# A nanobody interface with a cyanobacterial TIGR02449 family protein

## The starting design

The design was a 112-residue nanobody (VHH) directed at a TIGR02449 family protein from Cyanobacteriota.

Target sequence: MSEISELTSLEQATLQELAETIAELEQYRERLENDTLLMAQRAKISKSQALASLKPQLDRIDAQLEALRQQHVTLVEGQ

Starting design: EVQLVESGGGLVQAGGSLRLSCVASGIDIDGNLLAWYRQPPGNERDWVATILEKSTLYADSVKGRFTVSRDNAKNTLYLQMNSLEPEDTATYYCWDLLTGIWGQGTLVTVSS

Co-folded model of the target and the binder:
Amino acid sequence: MSEISELTSLEQATLQELAETIAELEQYRERLENDTLLMAQRAKISKSQALASLKPQLDRIDAQLEALRQQHVTLVEGQ
Amino acid sequence: EVQLVESGGGLVQAGGSLRLSCVASGIDIDGNLLAWYRQPPGNERDWVATILEKSTLYADSVKGRFTVSRDNAKNTLYLQMNSLEPEDTATYYCWDLLTGIWGQGTLVTVSS
Repeated sequence: MSEISELTSLEQATLQELAETIAELEQYRERLENDTLLMAQRAKISKSQALASLKPQLDRIDAQLEALRQQHVTLVEGQ
Repeated sequence: EVQLVESGGGLVQAGGSLRLSCVASGIDIDGNLLAWYRQPPGNERDWVATILEKSTLYADSVKGRFTVSRDNAKNTLYLQMNSLEPEDTATYYCWDLLTGIWGQGTLVTVSS
């Protein structure tokens, strides 16, 4: 009982750390997109071209999100 | 031009400590995602830690022993490594998400 309770508490702390990091990275992704679109509007360049230029950065963020989400799924399912 | 320059590596006894620095130029690290990776001799590069504005994450193998931090005024990322083990021997790299740029690396050798 106490061993199971201690493990659950550790797992929830790790889950919270993952959830907070995922949320922060999602907000970072949204901010980066929005700032890029605003910059494109102000520079009078195509929004679709600006987003295309951002693709390498978005791909890197999305790879990190996928890894973190997979870690989160793994930890939840291992319960 | 964007550059990341690591320093602070060296030879240390097991159980010892080192602090690595990664100085960024050409970009402002404030608000960016930064990470530490390491490449043990003859192996692939392994993730060590990631820092965002509010969140930090660590690989299980270093959790509780390593601490990442940044000093935005100095545009510098730090890795404090405590309780070092021979398995921590590697070249340590910093990485910037926004640019995809790696530093040149700094070698850490932990002797038993």

Residues are numbered sequentially along each chain, not by an antibody scheme. All structures were modelled, and binding outcomes were computed from the predicted interfaces without experimental measurement.

The nanobody lay against the target's helices. In CDR2, the backbones of E53, K54 and S55 hydrogen-bonded to target E24, while L57 rested on target E17, L18 and T21. Binder L33 and L52 both met target L25. In CDR3, W95, L97 and L98 gathered around target R60, and framework K63 formed a salt bridge with target E17. Each candidate was made from the running best and compared with it; all mutations refer to the binder.

## The loops around target E24 and R60

Candidate 1, with D30S, N32R and E53I, was a poorer predicted binder than the start. D30 and N32 had contributed little direct contact, and isoleucine removed an acid lying near target E24. No reliable pose emerged to explain the decline.

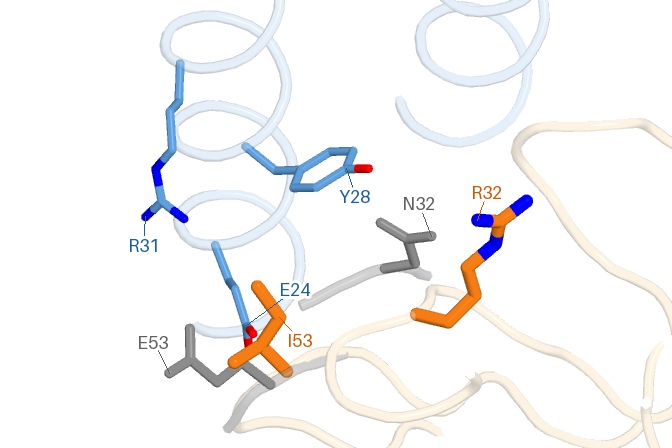
E53I and N32R near target E24, Y28 and R31, with old side chains gray, new ones orange and target residues blue. In every panel, a dashed line is a polar contact in that particular model; only those that persist from model to model count as bonds in the text.

For candidate 2, combining E53R, K54R and L97F, the predicted effect was negative. It made CDR2 more basic and put an aromatic ring where leucine had fitted against target R60 and I61. The complex could not be modelled confidently, leaving the cause open.

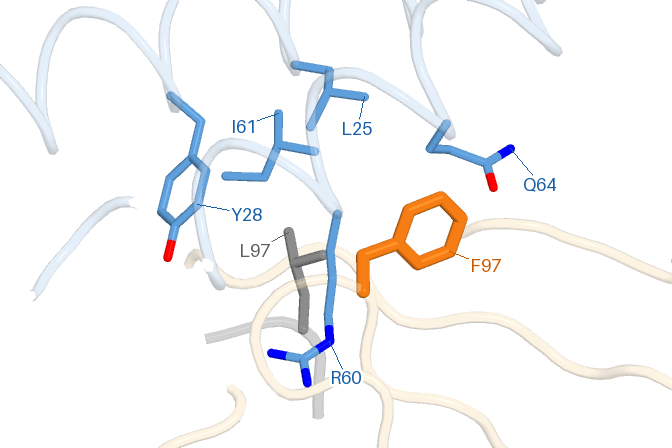
L97F with target L25, Y28, R60, I61 and Q64.

Candidate 3 carried K54R, L57A and G100D and was superior by the score. R54 kept the lysine's contacts with target E24, and the smaller A57 retained only target T21. D100 formed a salt bridge with target R60, which glycine had only grazed. Framework Y37 and W47 also engaged target Q64 and L68, respectively. Charge pairing and framework contact may both have helped, and all three mutations entered the running best.

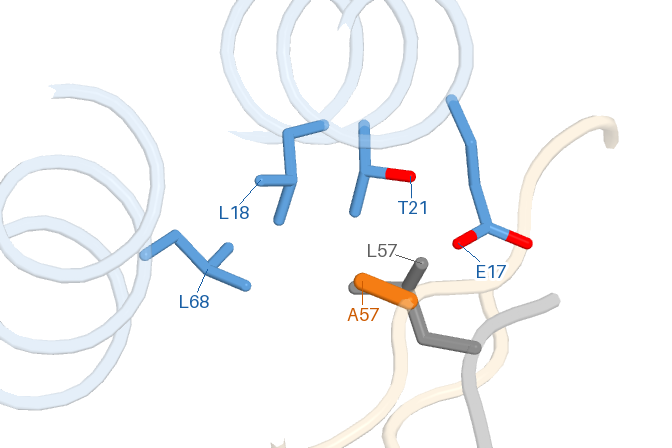
L57A with target E17, L18, T21 and L68.

## CDR2 and its hydrophobic neighbours

T50Q, L52A and L98E together, in candidate 4, were predicted to be severely damaging. T50 had hydrogen-bonded to target Q64, L52 had covered target E24 and L25, and L98 had leaned on target Y28 and Q57. Losing two leucines may have cost nonpolar contact, although no dependable pose was obtained.

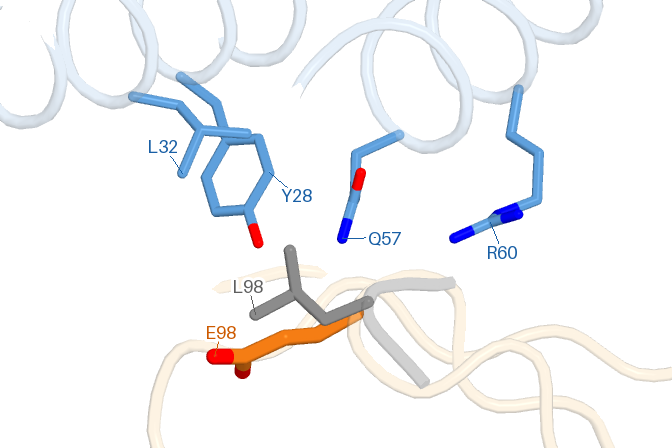
L98E, laid onto the earlier design's pose, with target Y28, L32, Q57 and R60.

Candidate 5 (L52F, Y58L and L98I) was far inferior by the score. It reshaped the same two leucines and replaced a tyrosine that lay on target E17. Hydrophobic character alone was apparently insufficient, but the placement was too uncertain to identify a misfit.

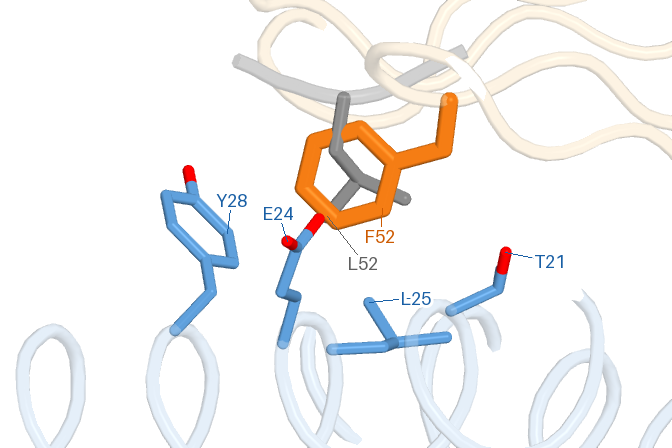
L52F with target T21, E24, L25 and Y28.

With L33F, L52V and Y58P, candidate 6 was a much poorer predicted binder. F33 reached target Y28 as well as L25, but the shorter V52 exchanged target L25 for T21. P58 kept a backbone hydrogen bond to target Q71 while losing the contact with target E17, and R54 no longer packed against target E24. The added aromatic contact apparently did not offset these losses.

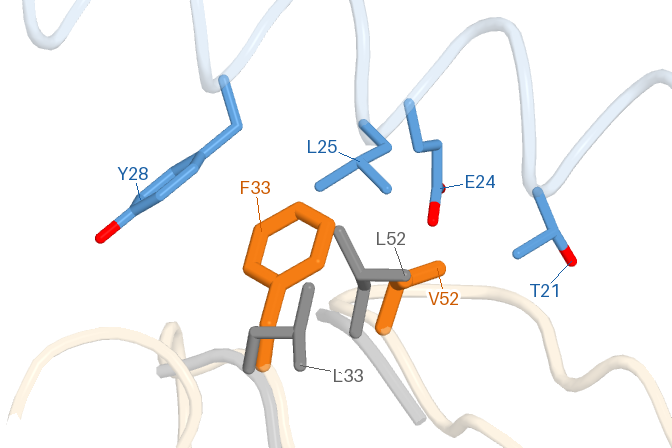
L52V and L33F with target T21, E24, L25 and Y28.

Y58R alone, candidate 7, was predicted to be tolerated, with no clear gain. Arginine formed a salt bridge and a backbone hydrogen bond with target E17, replacing the tyrosine's packing there and its backbone bond to target Q71. The exchange appeared even, and Y58 was retained.

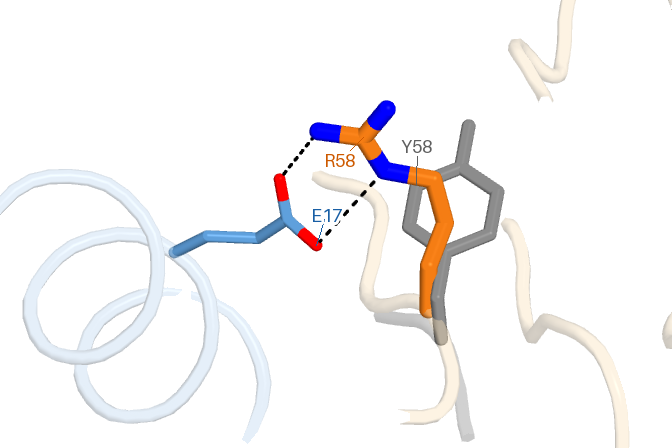
Y58R with target E17.

## The surface from target E24 to Y28

Candidate 8 introduced N32K, L33P and L98G, and the predicted effect was strongly positive. K32, like the asparagine, made no stable contact. P33 sat against target Y28, whereas leucine had touched target L25. G98 gave up side-chain packing and a backbone bond to target R60 for backbone hydrogen bonds to target Y28 and Q57. Framework Y37 gained target R60, and W47 gained target Q64 and A67, although binder A57, Y58 and W95 each lost a contact. Smaller side chains may have let the nanobody settle closer. This became the running best.

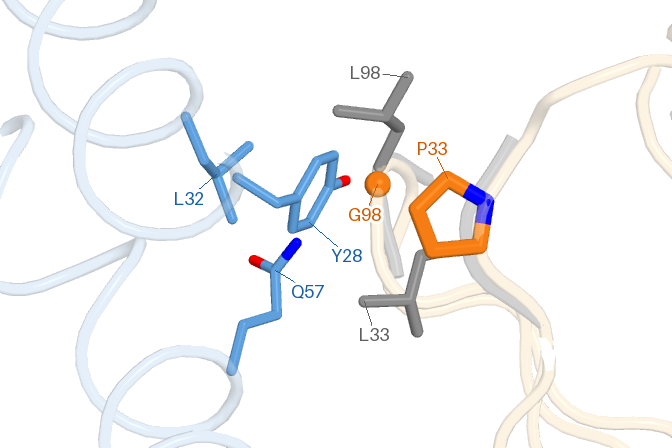
L98G and L33P with target Y28, L32 and Q57, the old binder laid onto the new pose.

In candidate 9, E53R alone was predicted to be advantageous. The backbone hydrogen bond to target E24 persisted, and the neighbouring negative charges no longer faced each other. No salt bridge appeared, so the benefit probably came from a more favorable charge environment. R53 joined the running best.

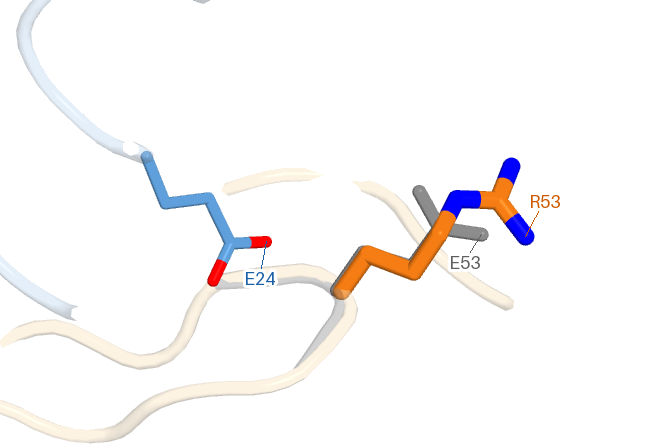
E53R with target E24.

Candidate 10, comprising P33L, L52V and R53V, was markedly inferior by the score. It removed the proline on target Y28, shortened the leucine on target L25 and took a positive charge away from target E24. Without a trustworthy pose, these effects could not be separated.

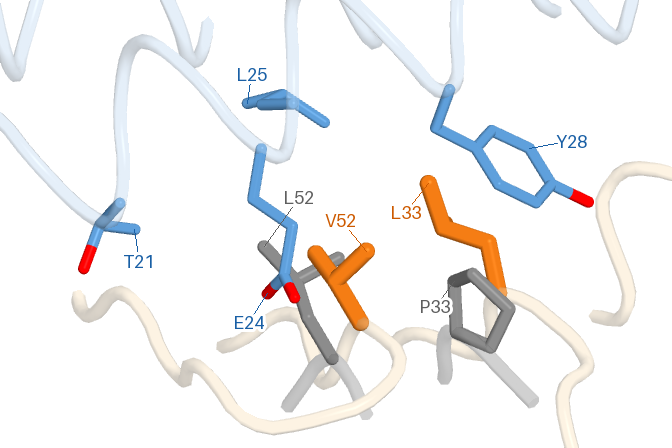
L52V and P33L with target T21, E24, L25 and Y28.

## CDR3 and the face bearing target Q57 and Q64

The predicted effect of T50H, R53N and L97Y in candidate 11 was strongly negative. H50 hydrogen-bonded to target T21 instead of Q64, and N53 kept the backbone bond to target E24 without the charge. Y97 added target L25 and Q64 to the leucine's contacts with target Y28 and I61, but lost its backbone bond to target Q57. W47 also left target A67. The larger rings may have disturbed the fit.

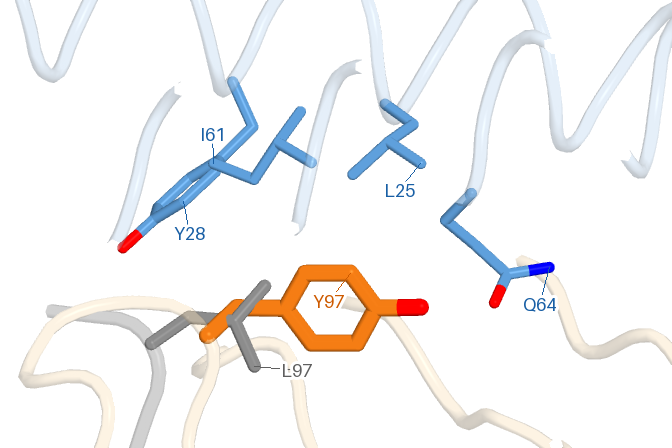
L97Y with target L25, Y28, I61 and Q64.

Candidate 12 (L52A, G98T and T99L) was a poorer predicted binder. A52 no longer reached target L25, T98 lost the backbone bond to target Y28, and L97 also withdrew from that ring. L99 remained as peripheral as the threonine. New hydrogen bonds from CDR2 to target E17 and T21 apparently failed to compensate.

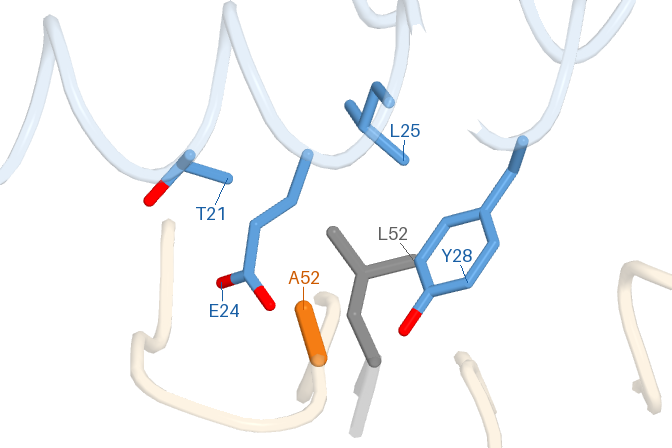
L52A with target T21, E24, L25 and Y28.

Candidate 13, G98N, was about level by the score. Asparagine preserved the backbone bonds to target Y28 and Q57 and added packing and a hydrogen bond to Y28. Backbone placement seemed to matter more than these additions, and glycine stayed.

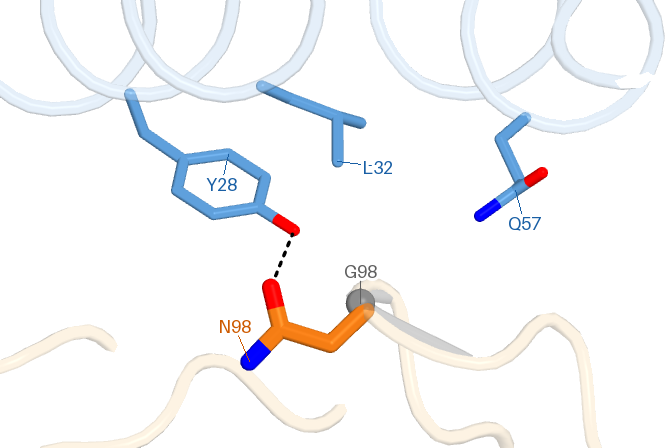
G98N with target Y28, L32 and Q57.

R54K, S55R and L97W made candidate 14 a far poorer predicted binder. K54 kept its backbone bond to target E24. R55 gained a salt bridge with target E20 but lost the serine's side-chain hydrogen bond to target E24. W97 extended to target L25, while neighbouring G98 lost both backbone bonds, suggesting that the bulky ring displaced the loop.

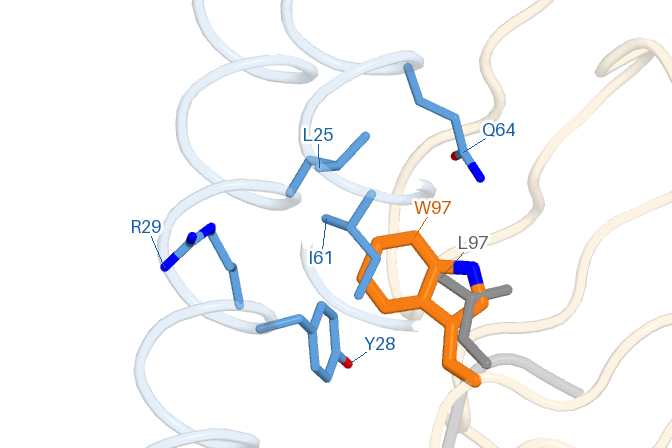
L97W with target L25, Y28, R29, I61 and Q64.

Candidate 15 combined A35N, T50H and D100S and was predicted to be highly damaging. N35 and H50 both hydrogen-bonded to target Q64, and S100 touched target R60 where the aspartate had met target Q57. The pose shifted: R54 gained a salt bridge with target E24, but Y37 lost target Q64 and W47 lost target Q64 and A67. The new polar contacts may have come at the framework's expense.

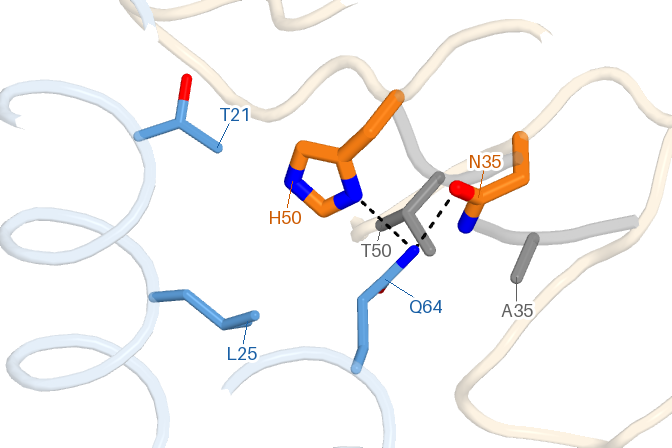
T50H and A35N with target T21, L25 and Q64.

## Loop support along the target helices

The single reversion P33L, candidate 16, had a large negative predicted effect. Leucine returned to target L25 and left Y28, and binder R53, R54 and S55 all lost their backbone bonds to target E24. The compact, rigid proline therefore seemed to help position the adjacent CDR2.

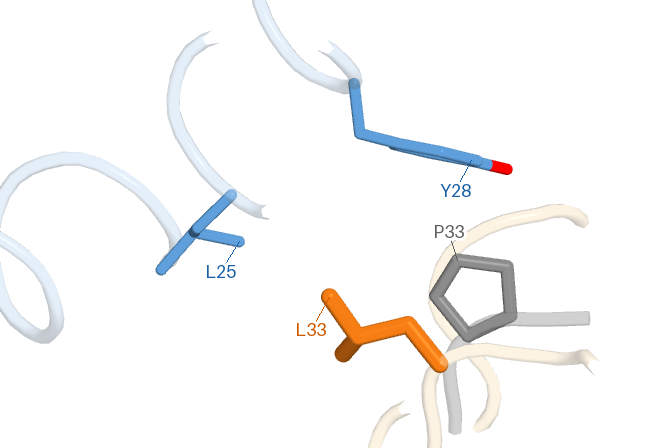
P33L with target L25 and Y28.

A59N, W95S and G98S in candidate 17 were predicted to be tolerated, leaving the running best unchanged. Position 59 stayed marginal, and S98 kept both backbone bonds. S95 lost the tryptophan's packing on target Q57 and R60, and L97 and D100 also lost target Q57. New contacts, including a T99 backbone bond to target R60, may have compensated.

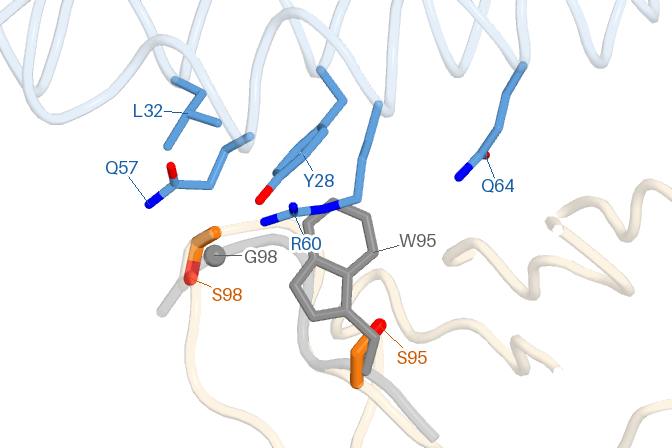
G98S and W95S with target Y28, L32, Q57, R60 and Q64.

Candidate 18, R53Y, was much inferior by the score. The backbone bond to target E24 survived, but L97 left target I61 and K63 lost its hydrogen bond to target Q71, while CDR2 gained contacts with target T21. Loss of the positive charge may have contributed; the local contacts did not explain so large a decline.

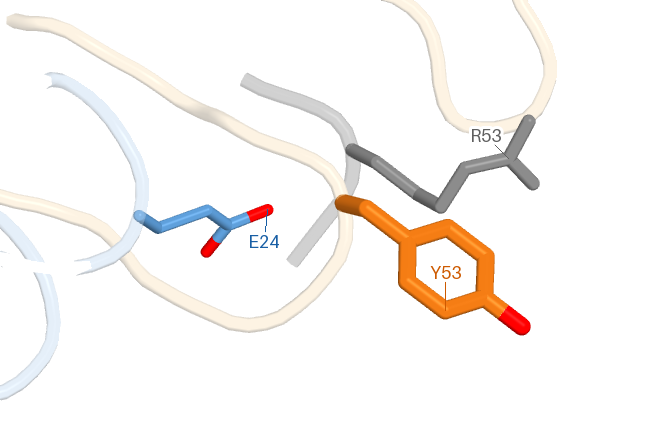
R53Y with target E24.

In candidate 19, L52V was predicted to be damaging. Valine still touched target E24 and L25, but R53 lost its backbone bond to target E24 and lay near the like-charged target R31. The shorter, branched side chain may have seated CDR2 less well.

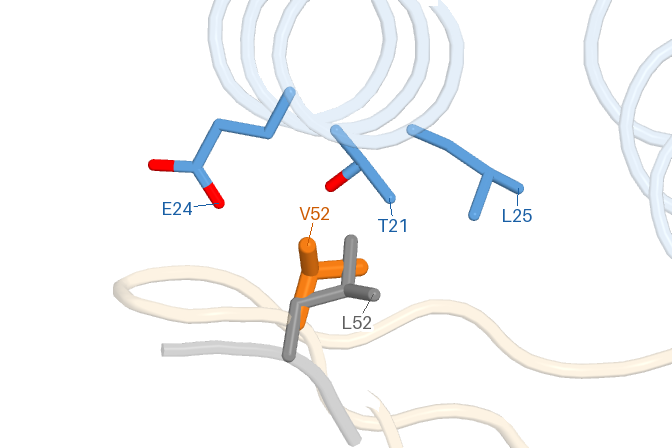
L52V with target T21, E24 and L25.

## The resulting interface

Candidate 9 was the best overall, carrying N32K, L33P, E53R, K54R, L57A, L98G and G100D. It was a far better predicted binder than the start, with a confidently modelled interface.

Final design: EVQLVESGGGLVQAGGSLRLSCVASGIDIDGKPLAWYRQPPGNERDWVATILRRSTAYADSVKGRFTVSRDNAKNTLYLQMNSLEPEDTATYYCWDLGTDIWGQGTLVTVSS

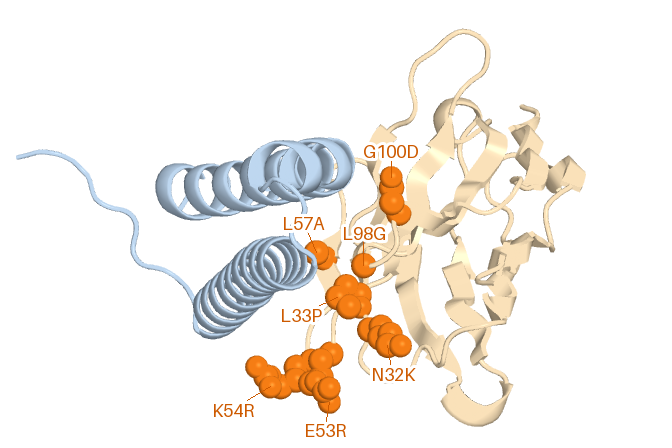
The whole final complex, with the target pale blue, the binder pale orange and side chains differing from the start as orange spheres.

The predictions favored a binder that presented the backbone of residues 53–55 to target E24, with arginine at 53 and a serine hydrogen bond from 55. Leucine at 52 covered target L25, and proline at 33 met target Y28. In CDR3, the models favored leucine at 97 against target Y28 and I61, followed by a residue able to keep backbone bonds to target Y28 and Q57: glycine, asparagine or serine. Binder T50 and Y37 supplied hydrogen bonds to target Q64, while aromatic W47 covered target Q64, A67 and L68.

Single mutations argued against leucine at 33, valine at 52, and glutamate or tyrosine at 53. Aromatics at 97 and histidine at 50 also accompanied poorer predictions, though only in combinations. Overall, the predictions favored preserving the backbone hydrogen bonds and framework contacts over adding bulk or isolated salt bridges.